Engineer: The target is a Regulator of ribonuclease activity B domain-containing protein from an unclassified Asticcacaulis, with this sequence: MMKTIAVTAVLALACGLPAYAQDKAAPSASEALFADMKAHAPWDTSGDLLWTFYFVGPDKADLQAVASLLAAKGYTVVDIRLQDNADKAAPALLQLQVEKVEHLTPAKLDAREQELYTLAEGHGEVLYDGMDVGPAQ

The starting nanobody, numbered sequentially along its chain, is: QVQLQESGGGLVQAGGSLRLSCAASAAISIFRYVGWYRQAPGKERAAAAAARGPRRTYAADSVKGRFTISRDNAKNTVYLQMNSLKPEDTAVYYCAARPYYSSELDYWGQGTQVTVSS

Modelled complex:
């Protein structure tokens, strides 16, 4: 058995089953989030989770229009309120909060966020302001 | 556990600049919030600047226009560029972060001292 072939094949086996992303592109931001959440979140991360999505803007009517479209797509509209200073450095904008309980994968989260960016771009000065994730119950 | 380590503090004259670094032991893209907090002698800790998600940044009114937060995802590092420093900016500066799956600022560095002399 040739050591060079075995080393190259073992590199494919030993490193070709590399325990880390040596032969792969770095994980996406969503892949990193899911991996870290599974390792560290203080609740069960399997199955359906509560996904919360935020939109911000100066005009309540634009946020109400976004809320109506999302409600028609099965989101729960939580409220539209002035963003508080709980985050300490956040500017005071109006904020729409919506929720959906669902099972997402990294790829589905990426697609969902792209849809939400596109939705916001169609509504004046509305910005998609990211999400949070928590236990379904 | 994610670890945060600050560096770049020190002594600087008024009008000068410093850049603080916050190195994370995990991808910084996991943070809904990452921010710089400061505590001056005899005062409560207060936010100086923060990043919220991938796109939004803020600064407290007292530092707006002078302090800028930024990220380098490849280095898992968050920066605070501090320009036009004033003696009242003298404080211990802390890096803090909140993951997308948490409701609290779960991760804090140990702090780095910034001293601005007149």
């Amino acid at each position: 058995m040739m050591k060079t072939i075995a080393v190259t094949a073992v590199l494919a086996l030993a490193c070709g089953l590399p325990a880390y992303a040596q032969d792969k592109a770095a994980p996406s931001a969503s892949e990193a989030l899911f991996a870290d959440m599974k390792a560290h979140a203080p609740w069960d991360t399997s199955g359906d989770l509560l996904w919360t999505f935020y939109f911000v803007g100066p005009d309540k009517a634009d946020l109400q229009a976004v809320a109506s479209l999302l409600a028609a797509k099965g989101y729960t509209v939580v409220d539209i309120r002035l963003q508080d200073n709980a985050d300490k450095a956040a500017p005071a904008l109006l904020q729409l909060q919506v929720e959906k309980v669902e099972h997402l994968t990294p790829a589905k989260l990426d697609a969902r966020e792209q849809e939400l960016y596109t939705l916001a771009e169609g509504h004046g000065e509305v910005l998609y302001d990211g999400m949070d994730v928590g236990p379904a119950q | 556990q994610v670890q945060l380590q600050e560096s770049g503090g020190g002594l600087v004259q008024a009008g000068g600049s410093l850049r603080l670094s916050c190195a994370a032991s995990a991808a910084i893209s996991i943070f809904r919030y990452v921010g710089w907090y400061r505590q001056a002698p005899g005062k409560e800790r207060a936010a100086a600047a923060a990043a919220r998600g991938p796109r939004r940044t803020y600064a407290a009114d007292s530092v707006k226009g002078r302090f800028t937060i930024s990220r380098d995802n490849a280095k898992n590092t968050v920066y605070l560029q501090m320009n036009s420093l004033k003696p009242e900016d003298t404080a211990v500066y802390y890096c803090a972060a909140r993951p997308y799956y948490s409701s609290e600022l779960d991760y804090w560095g140990q702090g780095t001292q910034v001293t601005v002399s007149s």

Analyst: All structures and binding effects here are computed rather than measured.

Engineer: The first mutant combines Y33->H, A59->L, Y100->S and Y101->F. What do the original residues touch?

Analyst: Y33 in CDR1 meets target D87, and A59 in CDR2 grazes target A89. In CDR3, Y100 rests on target L33 and M131 and pairs backbones with V133. Y101 sits among target L33, M37, H40, A41 and W43, hydrogen bonding to D36. The mutant is predicted to bind far worse, with no reliable pose. Losing Y101's hydroxyl may contribute, but no change is isolated.

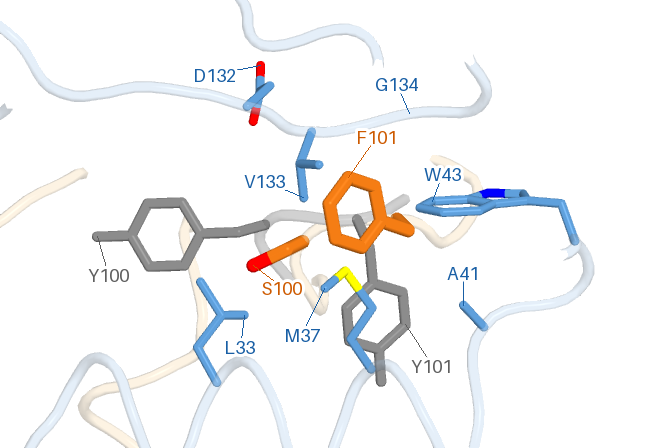
Y101->F and Y100->S overlaid on the earlier pose near target L33, W43 and V133, with old side chains gray, new ones orange and target residues blue. These views use one predicted model apiece and draw its polar contacts as dashes; the description keeps to bonds found in a majority of the models.

Engineer: What about I30->L, R32->K, R56->Y and Y100->F?

Analyst: In CDR1, I30 touches target A32 and D36, while R32 hydrogen bonds to the target backbone at D129 and M131. R32 and CDR2's R56 both form salt bridges with target D129, and R56 also hydrogen bonds to Q83. Predicted affinity is much lower, and the placement is uncertain. Replacing both arginines plausibly leaves that aspartate poorly partnered.

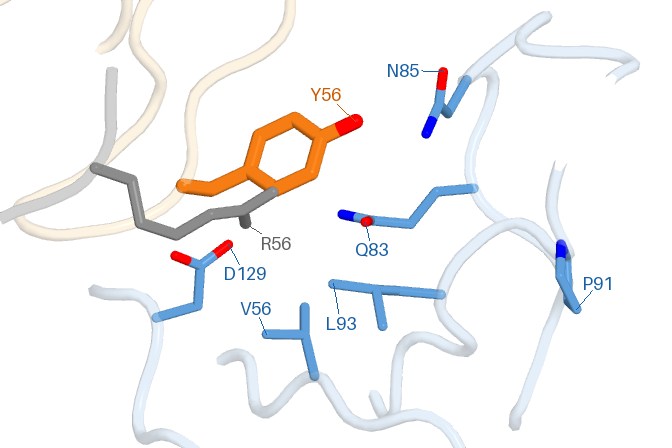
R56->Y beside target Q83, L93 and D129.

Engineer: And P54->T, R56->N, Y58->V and Y101->T?

Analyst: In CDR2, P54 brushes target Y117 and Y58 lies against target A89 and A90, while R56 and Y101 hold the contacts described. This is expected to be a far weaker binder, without a dependable pose. Asparagine cannot form R56's salt bridge, and threonine is probably too small for Y101's site.

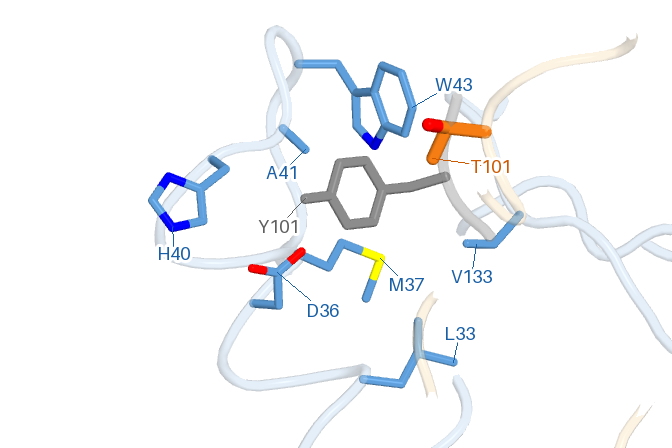
Y101->T among target D36, M37, H40 and W43.

Engineer: Suppose we take A50->K, Y58->L, Y100->N and Y101->F.

Analyst: A50 in CDR2 has no lasting contact, whereas the tyrosines cover the target near A89, M131 and D36. The combination is predicted to weaken binding greatly, and no clear pose emerges. Polar asparagine may suit target L33 and M131 poorly, and phenylalanine lacks a hydroxyl for D36.

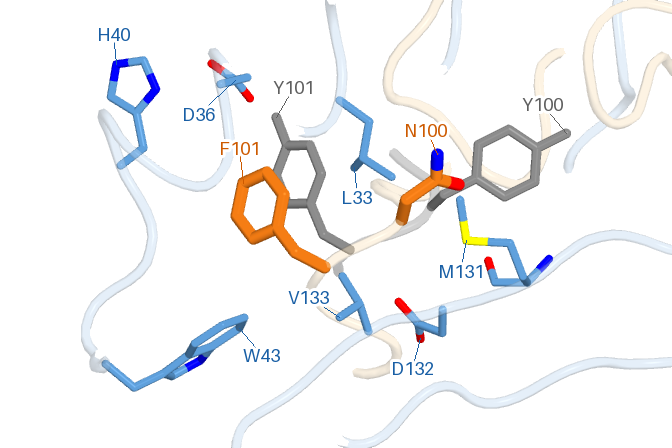
Y101->F and Y100->N near target L33, D36 and M131.

Engineer: How do R56->H, R98->K, Y100->F and Y101->F fare?

Analyst: R98 in CDR3 forms a salt bridge with target D132, as R56 does with D129, and the tyrosines flank target L33. The mutant is predicted to bind much more weakly, with no trustworthy placement. These similar-looking replacements shorten both arginines and remove both hydroxyls, so several polar contacts may suffer together.

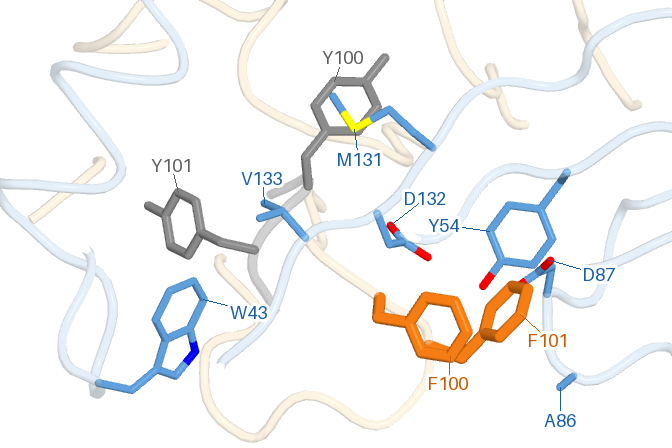
Y101->F and Y100->F overlaid on the earlier pose, with target W43, M131 and V133.

Engineer: What happens with I28->L, I30->L, P99->S and E104->D?

Analyst: Only I30 steadily touches the target, at A32 and D36. I28 in CDR1 and P99 and E104 in CDR3 do not. Predicted affinity is lower, and the pose is unresolved. The contacts don't explain this, though loop shape could be affected.

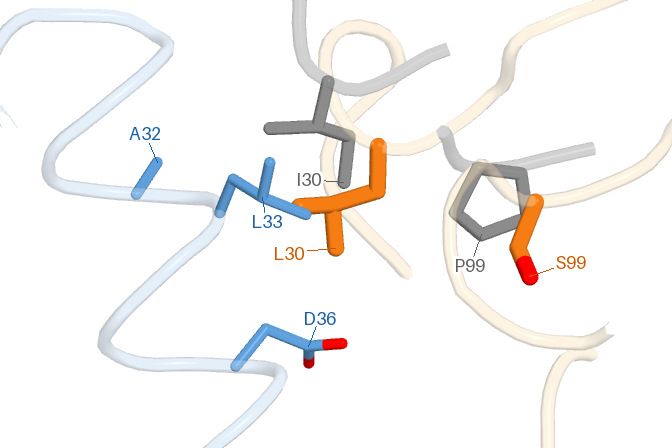
I30->L and P99->S with target A32, L33 and D36.

Engineer: How about Y33->F, R56->Q and Y58->A?

Analyst: Those positions meet target D87, then Q83 and D129, then A89 and A90. This mutant is predicted to bind far worse and finds no convincing pose. Glutamine can hydrogen bond but offers D129 no positive charge, which is one possible cause.

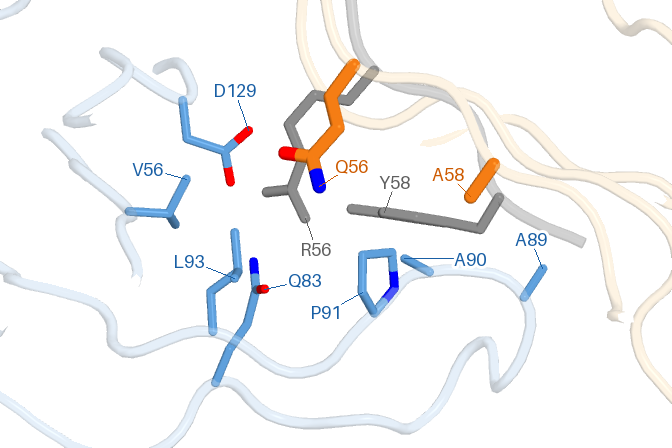
R56->Q and Y58->A near target Q83, A89, A90 and D129.

Engineer: Consider S29->P, R32->H, Y100->V and Y107->N.

Analyst: S29 in CDR1 touches target A29, R32 engages target D129, M131 and D132, and Y100 pairs with target V133. Y107 in CDR3 makes no regular contact. Predicted affinity is about the same, so the starting design remains the running best.

Binder P29 still touches target A29, H32 moves to target Y54, and binder P54 gains contact with target D129. V100 keeps the packing and the backbone hydrogen bond. In this combination, then, neither R32 nor a ring at position 100 seems essential. Valine's preference for an extended backbone may help the pairing.

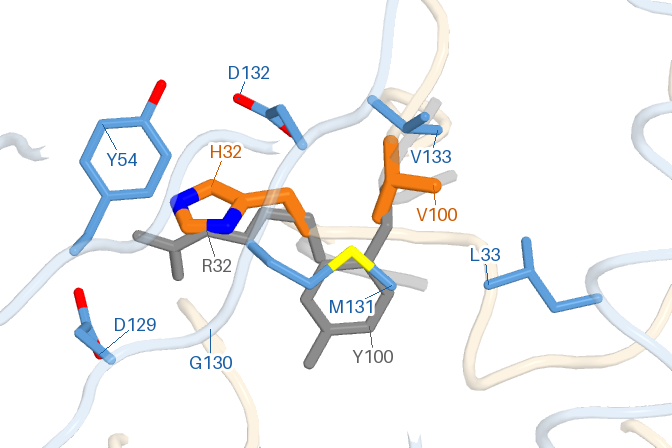
R32->H and Y100->V near target Y54, D129, M131 and V133.

Engineer: What do I30->L, R32->K, Y100->F and Y101->F do together?

Analyst: I30 and Y101 both meet target D36, while R32 and Y100 both meet target M131. The result is expected to be a much weaker binder, with no settled pose. Every mutant carrying Y101->F shares this outcome, which casts suspicion on the missing hydroxyl without proving the case.

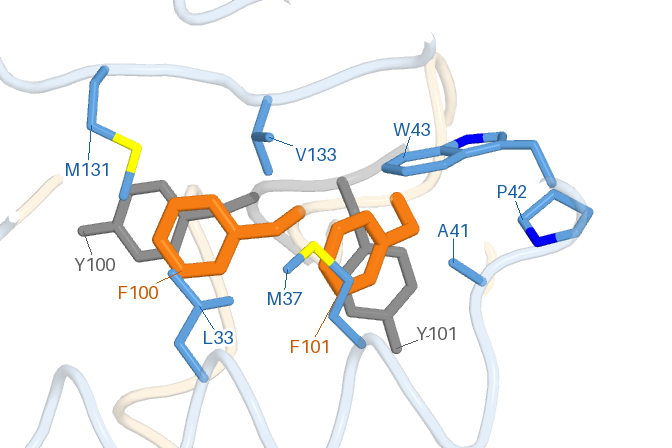
Y101->F and Y100->F overlaid on the earlier pose near target L33, M37, W43 and M131.

Engineer: And S29->D, R98->A and Y107->F?

Analyst: S29 rests on target A29, R98 pairs with target D132, and Y107 has no steady partner. These changes are predicted to weaken binding sharply, leaving the pose in doubt. Removing a positive charge that faces an aspartate is a plausible cause.

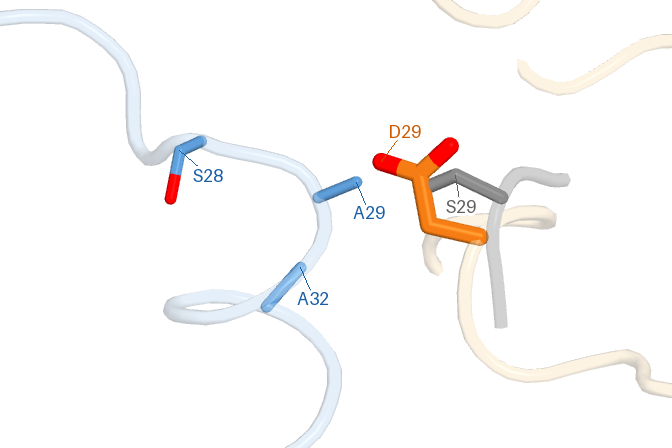
S29->D beside target S28, A29 and A32.

Engineer: What about S29->D with S103->R and E104->D?

Analyst: S29 touches target A29, and neither CDR3 residue has a lasting contact. This mutant is predicted to bind better and becomes the running best. D29 keeps its contact, R103 lightly brushes target T52, Y54, Q97 and D132, and D104 stays unengaged. Y101 gains a backbone hydrogen bond to target W43.

Extra positive charge near D132 may help, though the credit can't be divided. S29->D is evidently tolerated here, which points to R98->A as the likelier problem in the previous mutant.

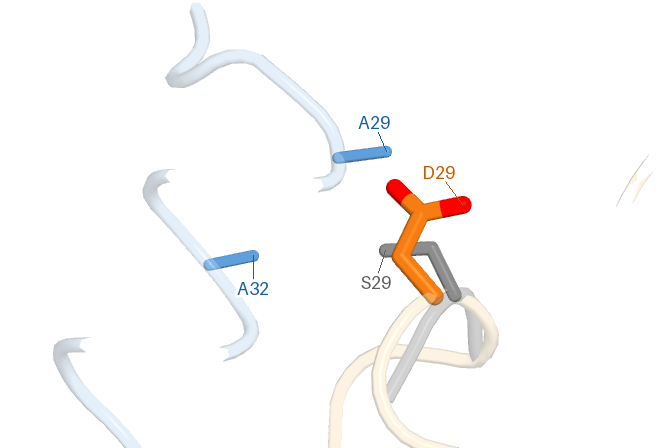
S29->D next to target A29 and A32.

Engineer: From that design, what do I30->L, Y101->W and R103->K give?

Analyst: I30 now lies on target L33 and D36, Y101 occupies its site between target D36 and W43, and R103 has those light contacts. Predicted affinity is lower than for the running best. L30 adds target A32, and R98 shows a salt bridge to target D132, but K103 loses touch. W101 still hydrogen bonds to target D36 and reaches P42, yet loses L33 and the backbone bond to W43. The larger ring may fit less well.

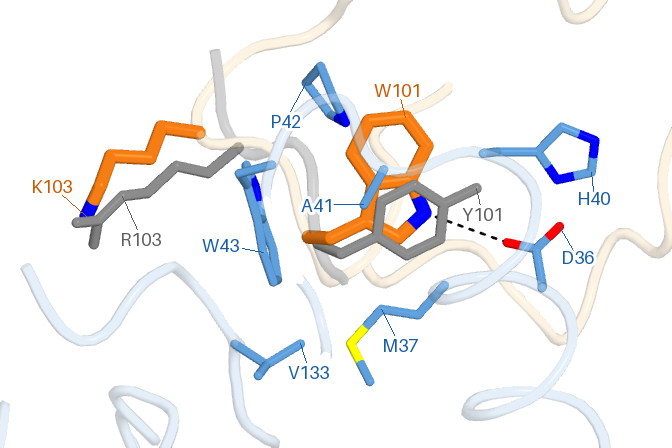
Y101->W and R103->K with target D36, H40, P42 and W43.

Engineer: And Y58->F, Y100->L and R103->Y?

Analyst: In the running best, Y58 touches target D87, Y100 lies along target L33, M131 and V133, and R103 skims target D132. The mutant is predicted to bind far more weakly, with no reliable pose. Losing R103's charge may matter. Since valine is tolerated at position 100 and leucine is also nonpolar, greasiness alone may not be enough there.

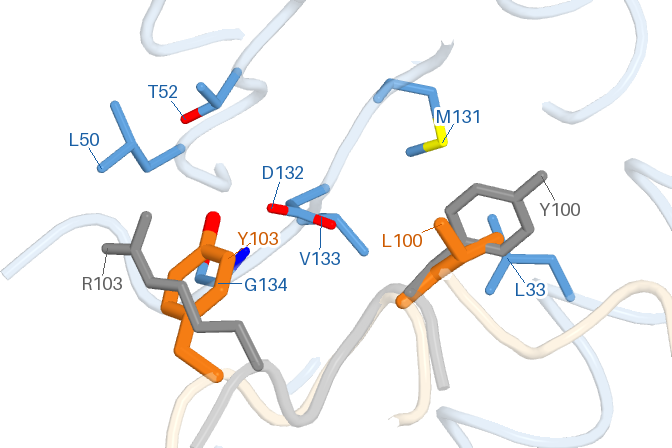
Y100->L and R103->Y near target L33, T52, M131 and D132.

Engineer: What does D106->N do by itself?

Analyst: D106 is in CDR3 and makes no steady target contact. The change is predicted to strengthen binding and joins the running best. N106 is also unengaged, but R98's salt bridge to target D132, not steady in the preceding running best, returns. Removing a negative charge may free R98 or reduce repulsion from this acidic surface.

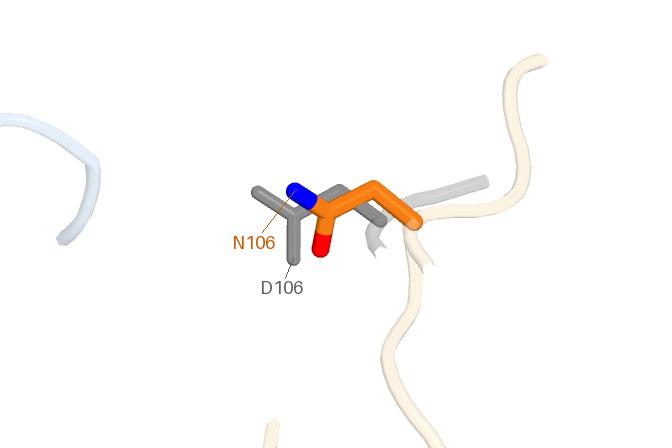
D106->N, with no target residue close enough to draw.

Engineer: On top of that, what about Y33->K, Y58->V, P99->V and L105->F?

Analyst: By now Y58 only grazes target A90, and P99 only grazes target D132. Y33 and CDR3's L105 have no regular partner. This is expected to be a stronger binder, and all these changes enter the running best. None of the new residues holds a steady contact, but R32 regains its hydrogen bond to the backbone of target M131. The benefit may be indirect, through loop shape or added positive charge. Y58->V also appears in an earlier mutant, whose loss more likely comes from its other changes.

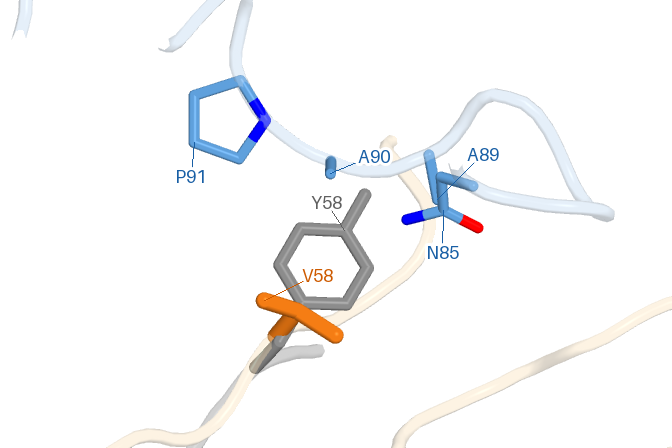
Y58->V near target N85, A89, A90 and P91.

Engineer: What about R55->G alone?

Analyst: R55 in CDR2 lies against target Y117. The mutant is predicted to bind far worse, with no credible pose, and the change is not kept. Arginine can stack on an aromatic ring, so glycine probably sacrifices that packing along with a positive charge, and may loosen the loop.

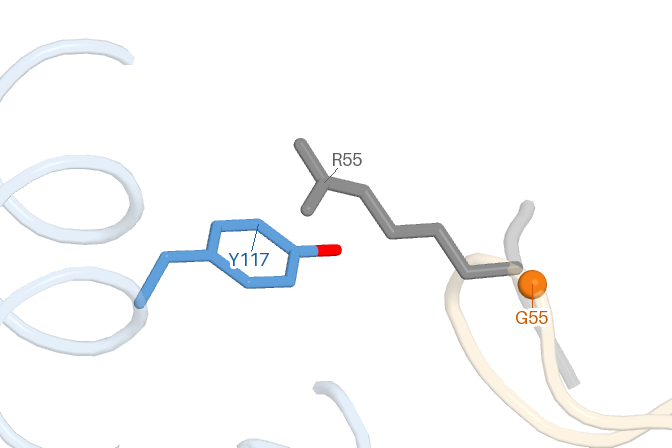
R55->G overlaid on the earlier pose beside target Y117.

Engineer: Which design is best overall?

Analyst: It carries S29->D, Y33->K, Y58->V, P99->V, S103->R, E104->D, L105->F and D106->N. It is predicted to bind far better than the starting design, with moderate confidence in the interface. Its sequence is: QVQLQESGGGLVQAGGSLRLSCAASAAIDIFRKVGWYRQAPGKERAAAAAARGPRRTVAADSVKGRFTISRDNAKNTVYLQMNSLKPEDTAVYYCAARVYYSRDFNYWGQGTQVTVSS

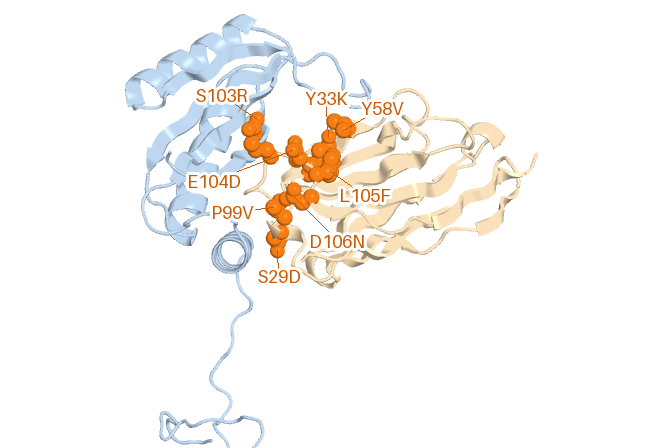
The whole final complex, with the target pale blue, the binder pale orange and side chains that differ from the start as orange spheres.

Engineer: What does this target want from a binder?

Analyst: The predictions favor arginines facing its acidic strand: binder R32 and R56 at target D129, and R98 at target D132. Of these, R32 appears replaceable in one combination. Binder R55 against target Y117 has the most direct support, since it is changed alone.

They also favor tyrosine at binder position 101, with a ring for the site around target M37, H40 and W43 and a hydrogen bond donor for D36. Position 100 suits tyrosine, or possibly valine, packing on target L33 and M131 while pairing backbones with V133. Binder I30 adds nonpolar contact with the neighboring helix.

Around that core, the predictions favor less negative charge in CDR3, as with N106 and possibly R103, and the tyrosines at binder positions 33 and 58 are dispensable. They argue against removing R55 and, less directly, against replacing R56, R98 or Y101, even with similar residues.